Engineer: The target is the phosphohistidine phosphatase SixA from Peptoniphilus: MIYIIRHGKAEPHIKRDFDRELTEKGRVELKKNFEKFKEDFKSKNFKVYTSPYTRAVQTAEIFCDVFDTEYEILEELGFGNSGYADIVNKLGNDMDYILIGHQPYISEAIYKLTGANVAVKKGSIHRVG

The starting binder is a nanobody: QVQLQESGGGLVQAGGSLRLSCAASGTTFRWISIGWYRQAPGKQREWVAGIRFSGKTSYADFVKGRFTISRDNAKNTVFLQMNSLKPEDTAVYYCNRGGFRRPNPYYPWGKGTQVTVSS

Co-folded model of the target and the binder:
């Protein structure tokens, strides 16, 4: 199973975009959403990758607290890289993956991999594999 | 981002105790997980203990039962209570955020705090 997650709601851009942080409301909503997701996602063998951008890392930190696991930075989940479909296609089939990233790369990858056009809200979770 | 500062190290006799502090400044402390690490001369930095923002703790096997990690959200501080100290606990101790056991390479290391345990 492969899931792509959009980072949570972040503060307005006031300095460098890389350092833009989640709002308090965004963090509360993520925790609640991830606790619900834990009821359905029962994998015993999965990895968490995140964009290096602060809001994505903070999303990963909340996910890993709820799931009692660790995350790794994957630079290709940031901006200015090739699309996320290529990342998904390079992943093995012998474990599950959680990818935390950004729009518009998430919509583009879902469309390329499944043919679907779906709404991708902040903090939303999408299965693509 | 959050900045972290270690303090509370010192010289102590074997069997003694120290309490280290990891004080956070910057954004919301209550949403960060903190790990303690140590580095002895000529050795690699190693994970010691961690505390998630939910309060869940974990310890390396070599310190389990002797060290206790805790957090005080009102003080924006994580503590490492170290009891029954041994000479092999001599190291510079660092705190860092990110992974529970695994440091985030985008988060810089602080200066650390020296712990020296005499026999």
């Amino acid at each position: 199973m492969i899931y792509i997650i959009r980072h949570g709601k972040a503060e307005p851009h006031i300095k460098r975009d890389f350092d833009r942080e989640l709002t308090e409301k965004g963090r509360v909503e993520l925790k609640k959403n991830f606790e619900k997701f834990k009821e359905d996602f029962k994998s015993k063998n999965f990895k968490v990758y995140t964009s290096p951008y602060t809001r994505a890392v903070q999303t990963a930190e909340i996910f890993c607290d709820v799931f009692d696991t660790e995350y790794e930075i994957l630079e290709e989940l940031g901006f200015g890289n090739s699309g996320y479909a290529d990342i998904v296609n390079k992943l093995g089939n012998d474990m599950d993956y959680i990818l935390i990233g950004h729009q518009p790369y998430i919509s583009e990858a879902i469309y390329k991999l499944t043919g679907a056009n779906v709404a991708v809200k902040k903090g939303s979770i999408h299965r693509v594999g | 981002q959050v900045q972290l500062q270690e303090s509370g190290g010192g010289l102590v006799q074997a069997g003694g105790s120290l309490r280290l502090s990891c004080a956070a400044s910057g954004t919301t402390f209550r949403w960060i997980s903190i790990g303690w690490y140590r580095q002895a001369p000529g050795k690699q930095r190693e994970w010691v203990a961690g505390i998630r923002f939910s309060g869940k703790t974990s310890y390396a096997d070599f310190v389990k039962g002797r060290f206790t990690i805790s957090r005080d959200n009102a003080k924006n501080t994580v503590f490492l209570q170290m009891n029954s100290l041994k000479p092999e606990d001599t190291a510079v101790y660092y705190c860092n955020r990110g992974g529970f056991r695994r440091p985030n390479p985008y988060y810089p290391w602080g200066k650390g705090t020296q712990v020296t345990v005499s026999s």

Where do they meet?

Analyst: On a largely acidic surface of helices and loops. Binder Trp31 in CDR1 and Phe53 in CDR2 rest against target Ile62, polar CDR2 residues gather around target Asp65 and Asp68, and CDR3 runs along target Glu70 to Glu75. Numbering is sequential along each chain, without an antibody scheme. All structures and changes in binding here are computed, not measured.

Engineer: With the starting nanobody as the reference, what does P105R/Y107E do?

Analyst: Binder Pro105 lies against target Ile73, and binder Tyr107 hydrogen-bonds to target Glu61. Predicted binding is about unchanged, so the reference stays. The arginine keeps the Ile73 contact and forms a salt bridge with target Glu75, while the glutamate finds no steady partner. Gain and loss may cancel, or both may matter little.

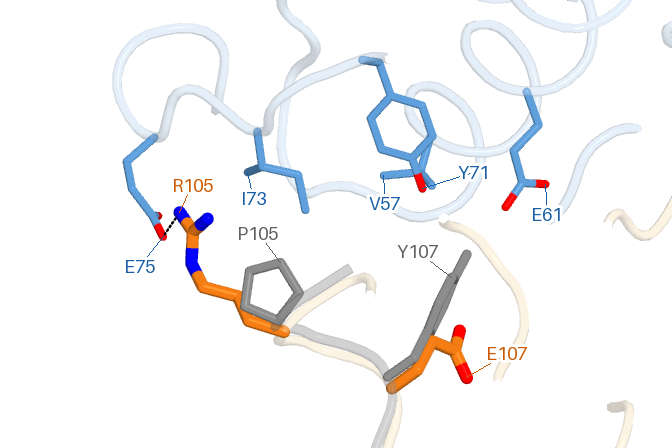
P105R/Y107E near target Glu61, Ile73 and Glu75, with old side chains gray, new ones orange and target residues blue. Dashes in these pictures mark polar contacts in a single prediction; some don't hold up in repeat predictions, and the text doesn't count them.

Engineer: And Y106D/Y107N?

Analyst: Binder Tyr106 sits against target Phe18, Pro52 and Ile73 and hydrogen-bonds to Glu75, while its neighbor bonds to target Glu61. This design is predicted to diminish binding. The aspartate only grazes Pro52, and the asparagine makes no lasting contact. Lost aromatic packing probably outweighs a new salt bridge between binder Arg101 and target Glu70.

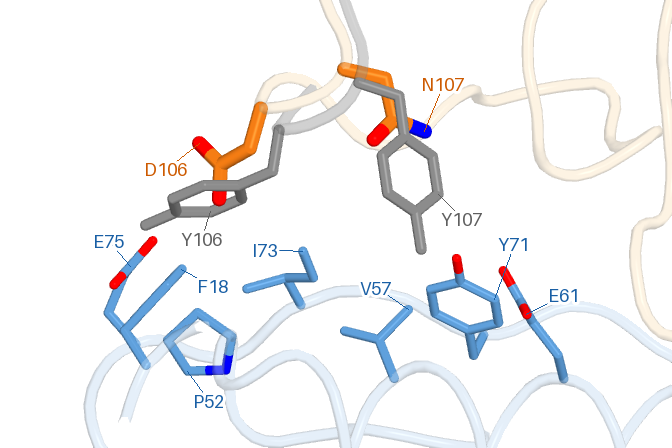
Y106D/Y107N with target Phe18, Pro52, Glu61, Ile73 and Glu75.

Engineer: What about W31L/G98D?

Analyst: Binder Trp31 spreads across target Glu24, Arg27, Val28, Lys31 and Ile62, hydrogen-bonding to Glu24. Binder Gly98 brushes target Glu61 and Tyr71. The pair is predicted to diminish binding sharply. Leucine holds only Arg27, and the aspartate brings negative charge near Glu61 without gaining contacts. Either could be responsible.

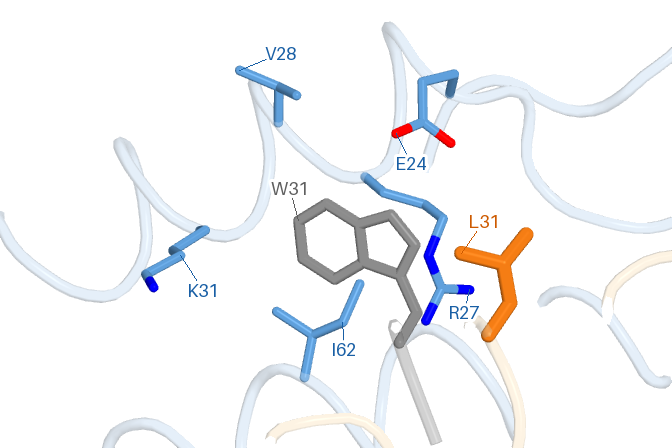
W31L with target Glu24, Arg27, Val28, Lys31 and Ile62.

Engineer: How does S33D/Y106I fare?

Analyst: Binder Ser33 just reaches target Asp65, and binder Tyr106 covers the patch around target Phe18 and Pro52. Predicted binding is greatly diminished. The aspartate has no steady contact, isoleucine meets target Val57 instead of that patch, and binder Ser54 loses its backbone bond to Asp65. Removing the ring is a plausible cause, though it is not isolated.

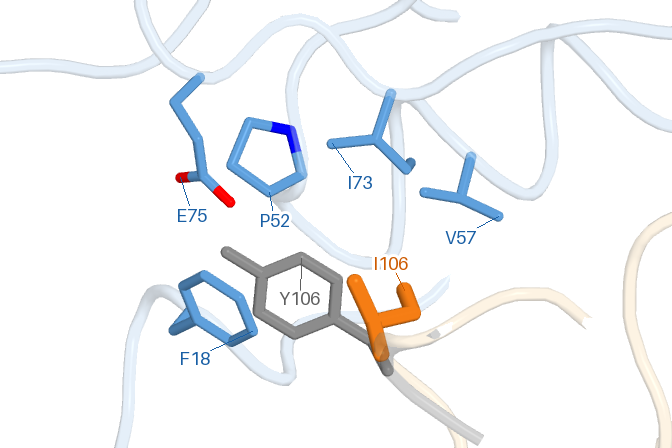
Y106I among target Phe18, Pro52, Val57, Ile73 and Glu75.

Engineer: What happens with R52Y/Y107G?

Analyst: Binder Arg52 hydrogen-bonds to the target backbone at Cys64 and Thr69, leans on Asp65 and pairs with Asp68. Binder Tyr107 bonds to target Glu61. These substitutions are predicted to diminish binding severely, and the nanobody cannot be placed reliably. Tyrosine presumably cannot replace arginine's charge and multiple hydrogen-bond donors, and glycine may loosen CDR3.

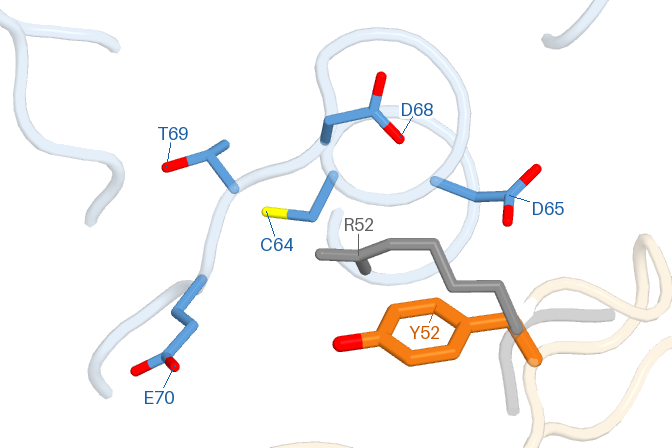
R52Y beside target Cys64, Asp65, Asp68 and Thr69.

Engineer: And W31R/Y107H?

Analyst: The binder's tryptophan spans the target helices carrying Glu24 and Ile62, and its tyrosine bonds to target Glu61. Replacing both is predicted to diminish binding greatly. The modelled complex is too uncertain to show new contacts. Arginine might seem suited to an acidic target, but this spot includes target Arg27 and Lys31 and may prefer a broad, neutral ring.

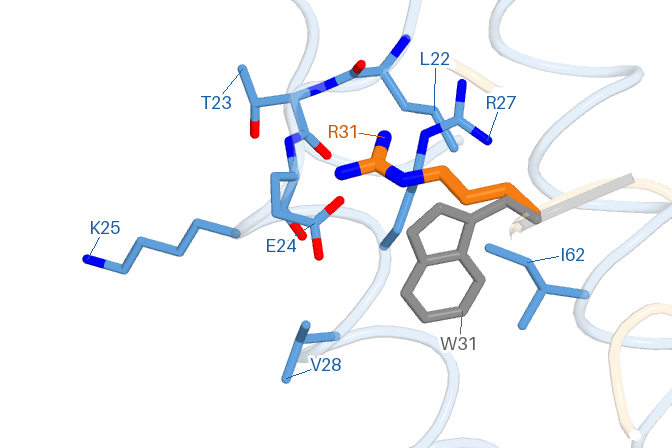
W31R laid onto the earlier design's pose, near target Glu24, Arg27, Val28 and Ile62.

Engineer: What does F100G/R101P do?

Analyst: Binder Phe100 and Arg101 both hydrogen-bond to target Glu70 through their backbones. This design is predicted to boost binding and becomes the reference. Proline rests against Glu70, which glycine only skims. Binder Lys56 gains a bond to the backbone of target Asp65, while binder Trp31 loses target Val28 and Lys31. The contacts do not clearly explain the gain; glycine and proline may favor a turn that suits the site.

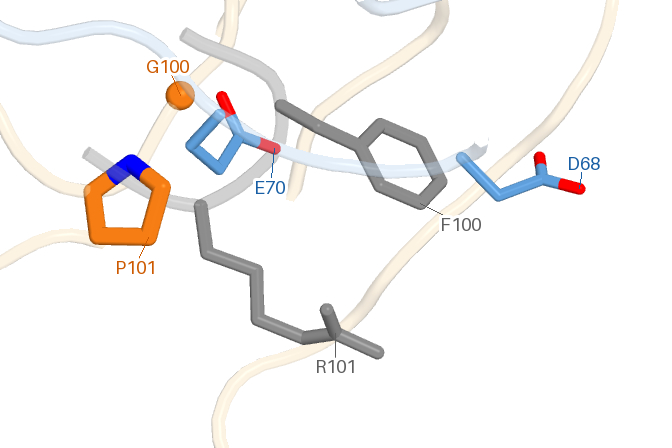
F100G/R101P near target Asp68 and Glu70.

Engineer: From that reference, what about R30Y/R52N?

Analyst: Binder Arg30 forms a salt bridge with target Glu24. Binder Arg52 still holds the target backbone and now pairs with target Glu70. The design is predicted to diminish binding by a wide margin. The nanobody shifts, with tyrosine lacking a steady partner and asparagine bonding to target Asp65. Removing positive charges from this acidic surface is probably costly, though neither substitution can be singled out.

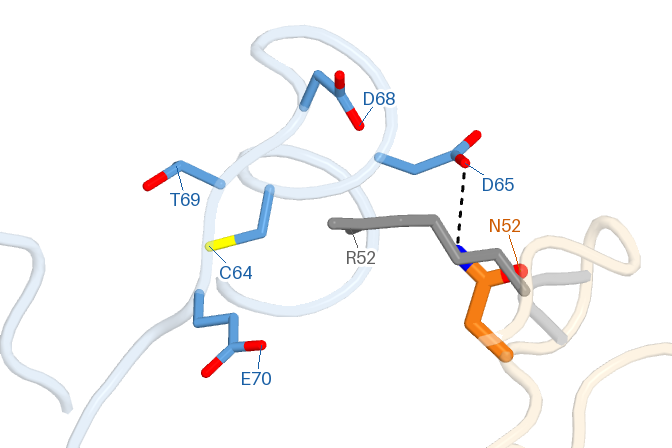
R52N with target Cys64, Asp65, Thr69 and Glu70.

Engineer: And R52Y/Y107F?

Analyst: Binder Arg52 has those same partners, while binder Tyr107 now only brushes target Val57 and Glu61. Predicted binding is again greatly diminished, with no dependable placement of the nanobody. Since phenylalanine is a conservative change at a marginal contact, the missing arginine is the likelier cause.

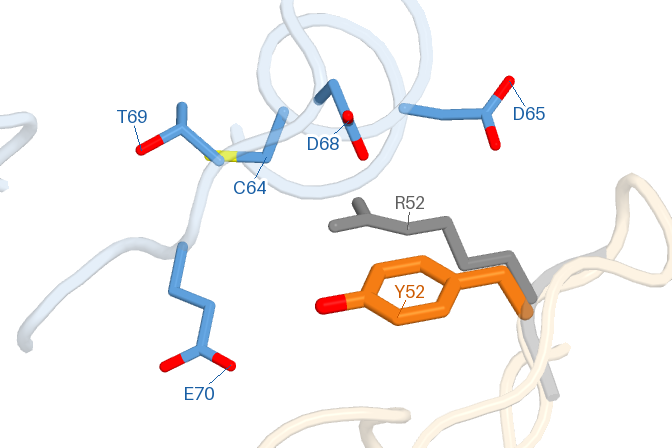
R52Y near target Cys64, Asp65, Thr69 and Glu70.

Engineer: How does F53Y/G100L compare?

Analyst: Binder Phe53 lies on target Ile62 and Asp65, and binder Gly100 skims target Glu70. Binding is predicted to stay about level, and the reference stands. Tyrosine keeps the packing and adds a hydrogen bond to Asp65, while leucine meets target Glu70 and Tyr71. Binder Arg52 loses its salt bridge to Glu70, which may offset those additions.

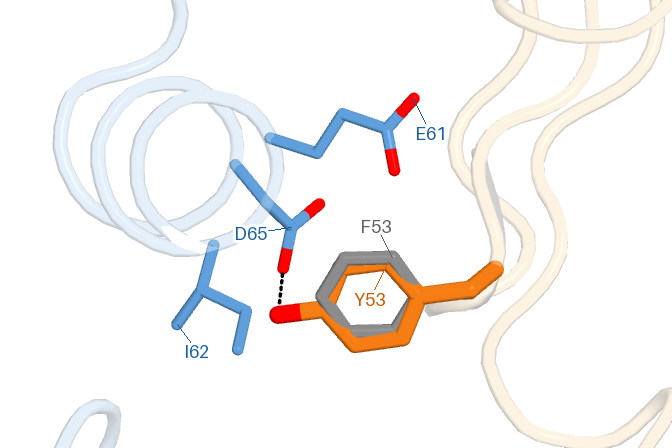
F53Y beside target Glu61, Ile62 and Asp65.

Engineer: What about K56I/R102G?

Analyst: Binder Lys56 bonds to the backbone of target Asp65 and pairs with Asp68, while binder Arg102 forms a salt bridge with target Glu72. Together the substitutions are predicted to diminish binding strongly. Isoleucine touches Asp68 without complementing its charge, and glycine has no steady contact. The lost charge pairs probably outweigh some packing regained elsewhere.

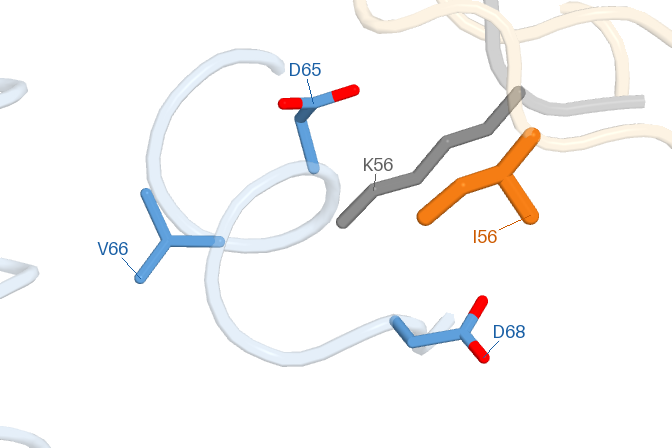
K56I with target Asp65, Val66 and Asp68.

Engineer: And S54A/G100V?

Analyst: Binder Ser54 hydrogen-bonds to target Asp65, and binder Gly100 hardly reaches target Glu70. This design is predicted to diminish binding greatly. Both new residues only graze those partners, and the binder also loses Arg52's salt bridge and Lys56's bond to the target backbone. The serine hydroxyl may help organize CDR2, or branched valine may strain CDR3.

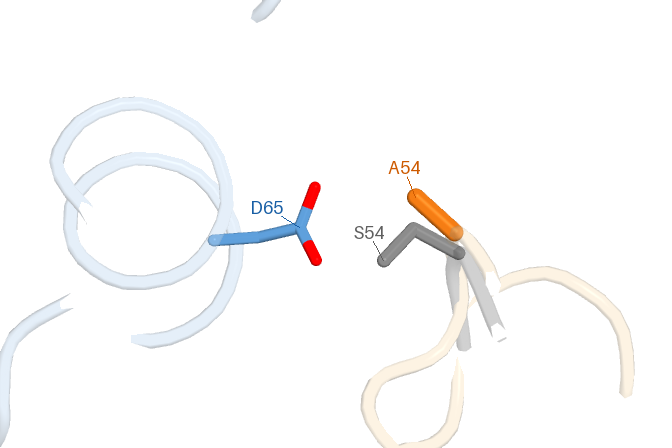
S54A next to target Asp65.

Engineer: What does T28I/P105A do?

Analyst: Binder Thr28 has no steady target contact, and binder Pro105 now only grazes target Ile73. Predicted binding is sharply diminished. Neither new residue engages the target, so the contacts do not explain this. Altered loop shape is one possibility.

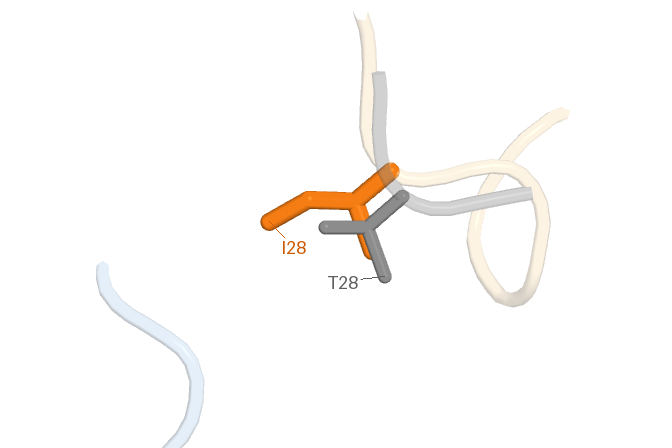
T28I, with no target residue close enough to be drawn.

Engineer: How about I32L/S33D?

Analyst: Neither binder Ile32 nor Ser33 has a steady target contact in the reference. The pair is predicted to boost binding, and both are carried into a new reference. Leucine stays off the target, while aspartate sits against target Glu61 despite their like charges. Binder Arg97 gains a salt bridge with target Glu21, and binder Pro101 loses its packing against target Glu70. A small rearrangement may be responsible, but neither substitution can take the credit alone.

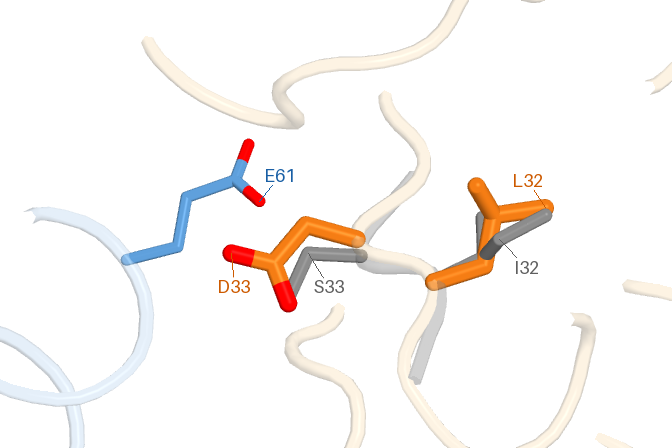
I32L/S33D near target Glu61.

Engineer: From there, what does K56L/Y106T do?

Analyst: Binder Lys56 bonds to the backbone of target Asp65. Binder Tyr106 rests on target Phe18 and Pro52 and bonds to Glu75. The design is predicted to diminish binding severely, leaving no trustworthy arrangement of the complex. Leucine's side chain cannot donate a hydrogen bond and threonine lacks the ring's reach, so both regions may suffer.

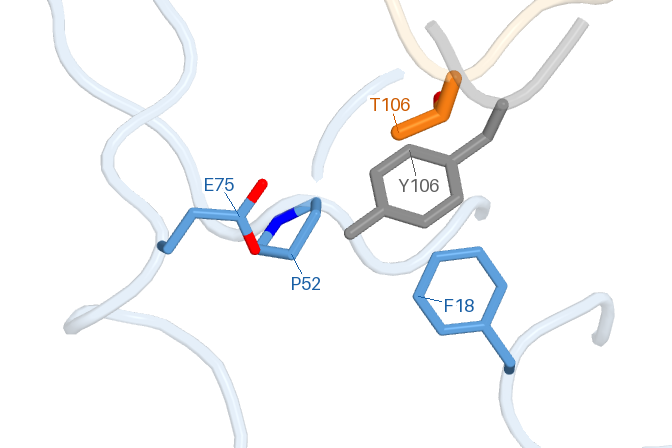
Y106T with target Phe18, Pro52 and Glu75.

Engineer: And F53W/Y106L?

Analyst: Binder Phe53 covers target Ile62 and Asp65, and binder Tyr106 has the partners just described. These substitutions are predicted to diminish binding greatly. Tryptophan trades Ile62 for target Lys31. Leucine still meets target Phe18 and Pro52 but lacks the Glu75 bond. Hydrophobic contact alone may be insufficient there, or the larger ring may fit poorly in CDR2.

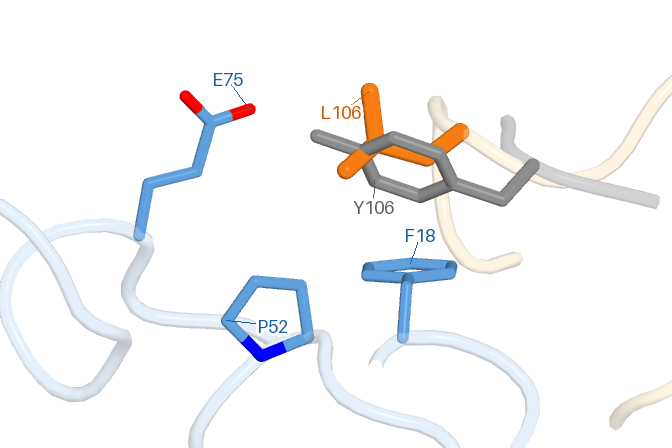
Y106L beside target Phe18, Pro52 and Glu75.

Engineer: What about F53Q/Y106N?

Analyst: The same binder rings are replaced, one from target Ile62 and Asp65, the other from target Phe18, Pro52 and Glu75. Predicted binding is heavily diminished, and the nanobody's position is uncertain. Polar amides are probably poor substitutes for rings on these partly nonpolar surfaces.

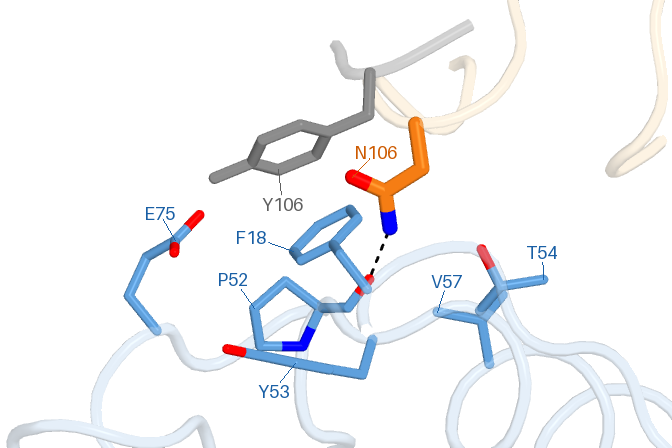
Y106N among target Phe18, Pro52, Val57 and Glu75.

Engineer: And S54I/Y106P?

Analyst: Binder Ser54 bonds to target Asp65, while binder Tyr106 combines its ring packing with a bond to target Glu75. The pair is predicted to diminish binding steeply. No reliable complex emerges, so new contacts are unknown. Losing both hydroxyls and the ring probably matters, and proline may also distort CDR3.

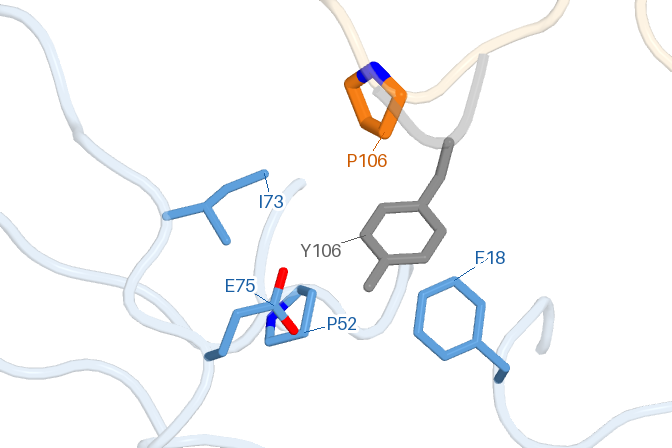
Y106P laid onto the earlier design's pose, near target Phe18, Pro52, Ile73 and Glu75.

Engineer: Which design comes out best overall?

Analyst: The one carrying I32L/S33D/F100G/R101P, which is predicted to boost binding greatly over the start and has a confidently modelled interface. Its sequence is: QVQLQESGGGLVQAGGSLRLSCAASGTTFRWLDIGWYRQAPGKQREWVAGIRFSGKTSYADFVKGRFTISRDNAKNTVFLQMNSLKPEDTAVYYCNRGGGPRPNPYYPWGKGTQVTVSS

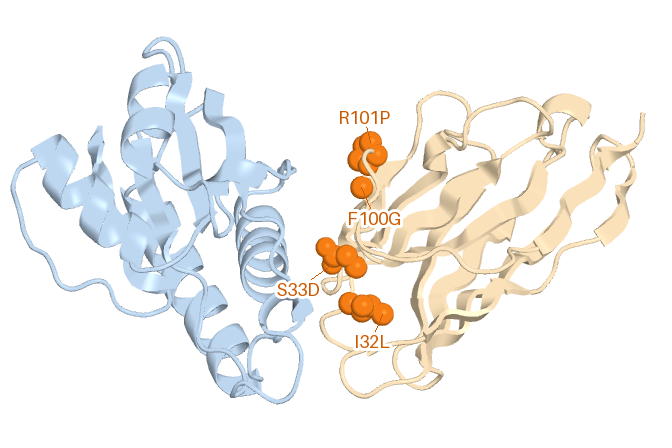
The whole final complex, with the target pale blue, the binder pale orange and side chains that differ from the start as orange spheres.

Engineer: So what does this target want from a binder?

Analyst: The predictions favor aromatic anchors surrounded by positive charges and hydrogen-bond donors. The binder's anchors are Trp31 against target Glu24, Arg27 and Ile62; Phe53, or perhaps tyrosine, against target Ile62 and Asp65; and Tyr106 against target Phe18 and Pro52, with its bond to Glu75.

Around them, binder Arg30, Arg52, Arg97 and Arg102 pair with target Glu24, Glu70, Glu21 and Glu72, respectively. Arg52 also grips the target backbone, and binder Ser54 and Lys56 bond to target Asp65. The predicted gains come from supporting positions, binder Leu32 with Asp33 and Gly100 with Pro101, which make little direct contact.

Because substitutions come in pairs, each position's role remains an inference. Still, the predictions argue against trading the anchor rings for nonaromatic side chains, stripping out the positive charges or the Ser54 hydroxyl, and assuming that a loop residue with few contacts is free to change.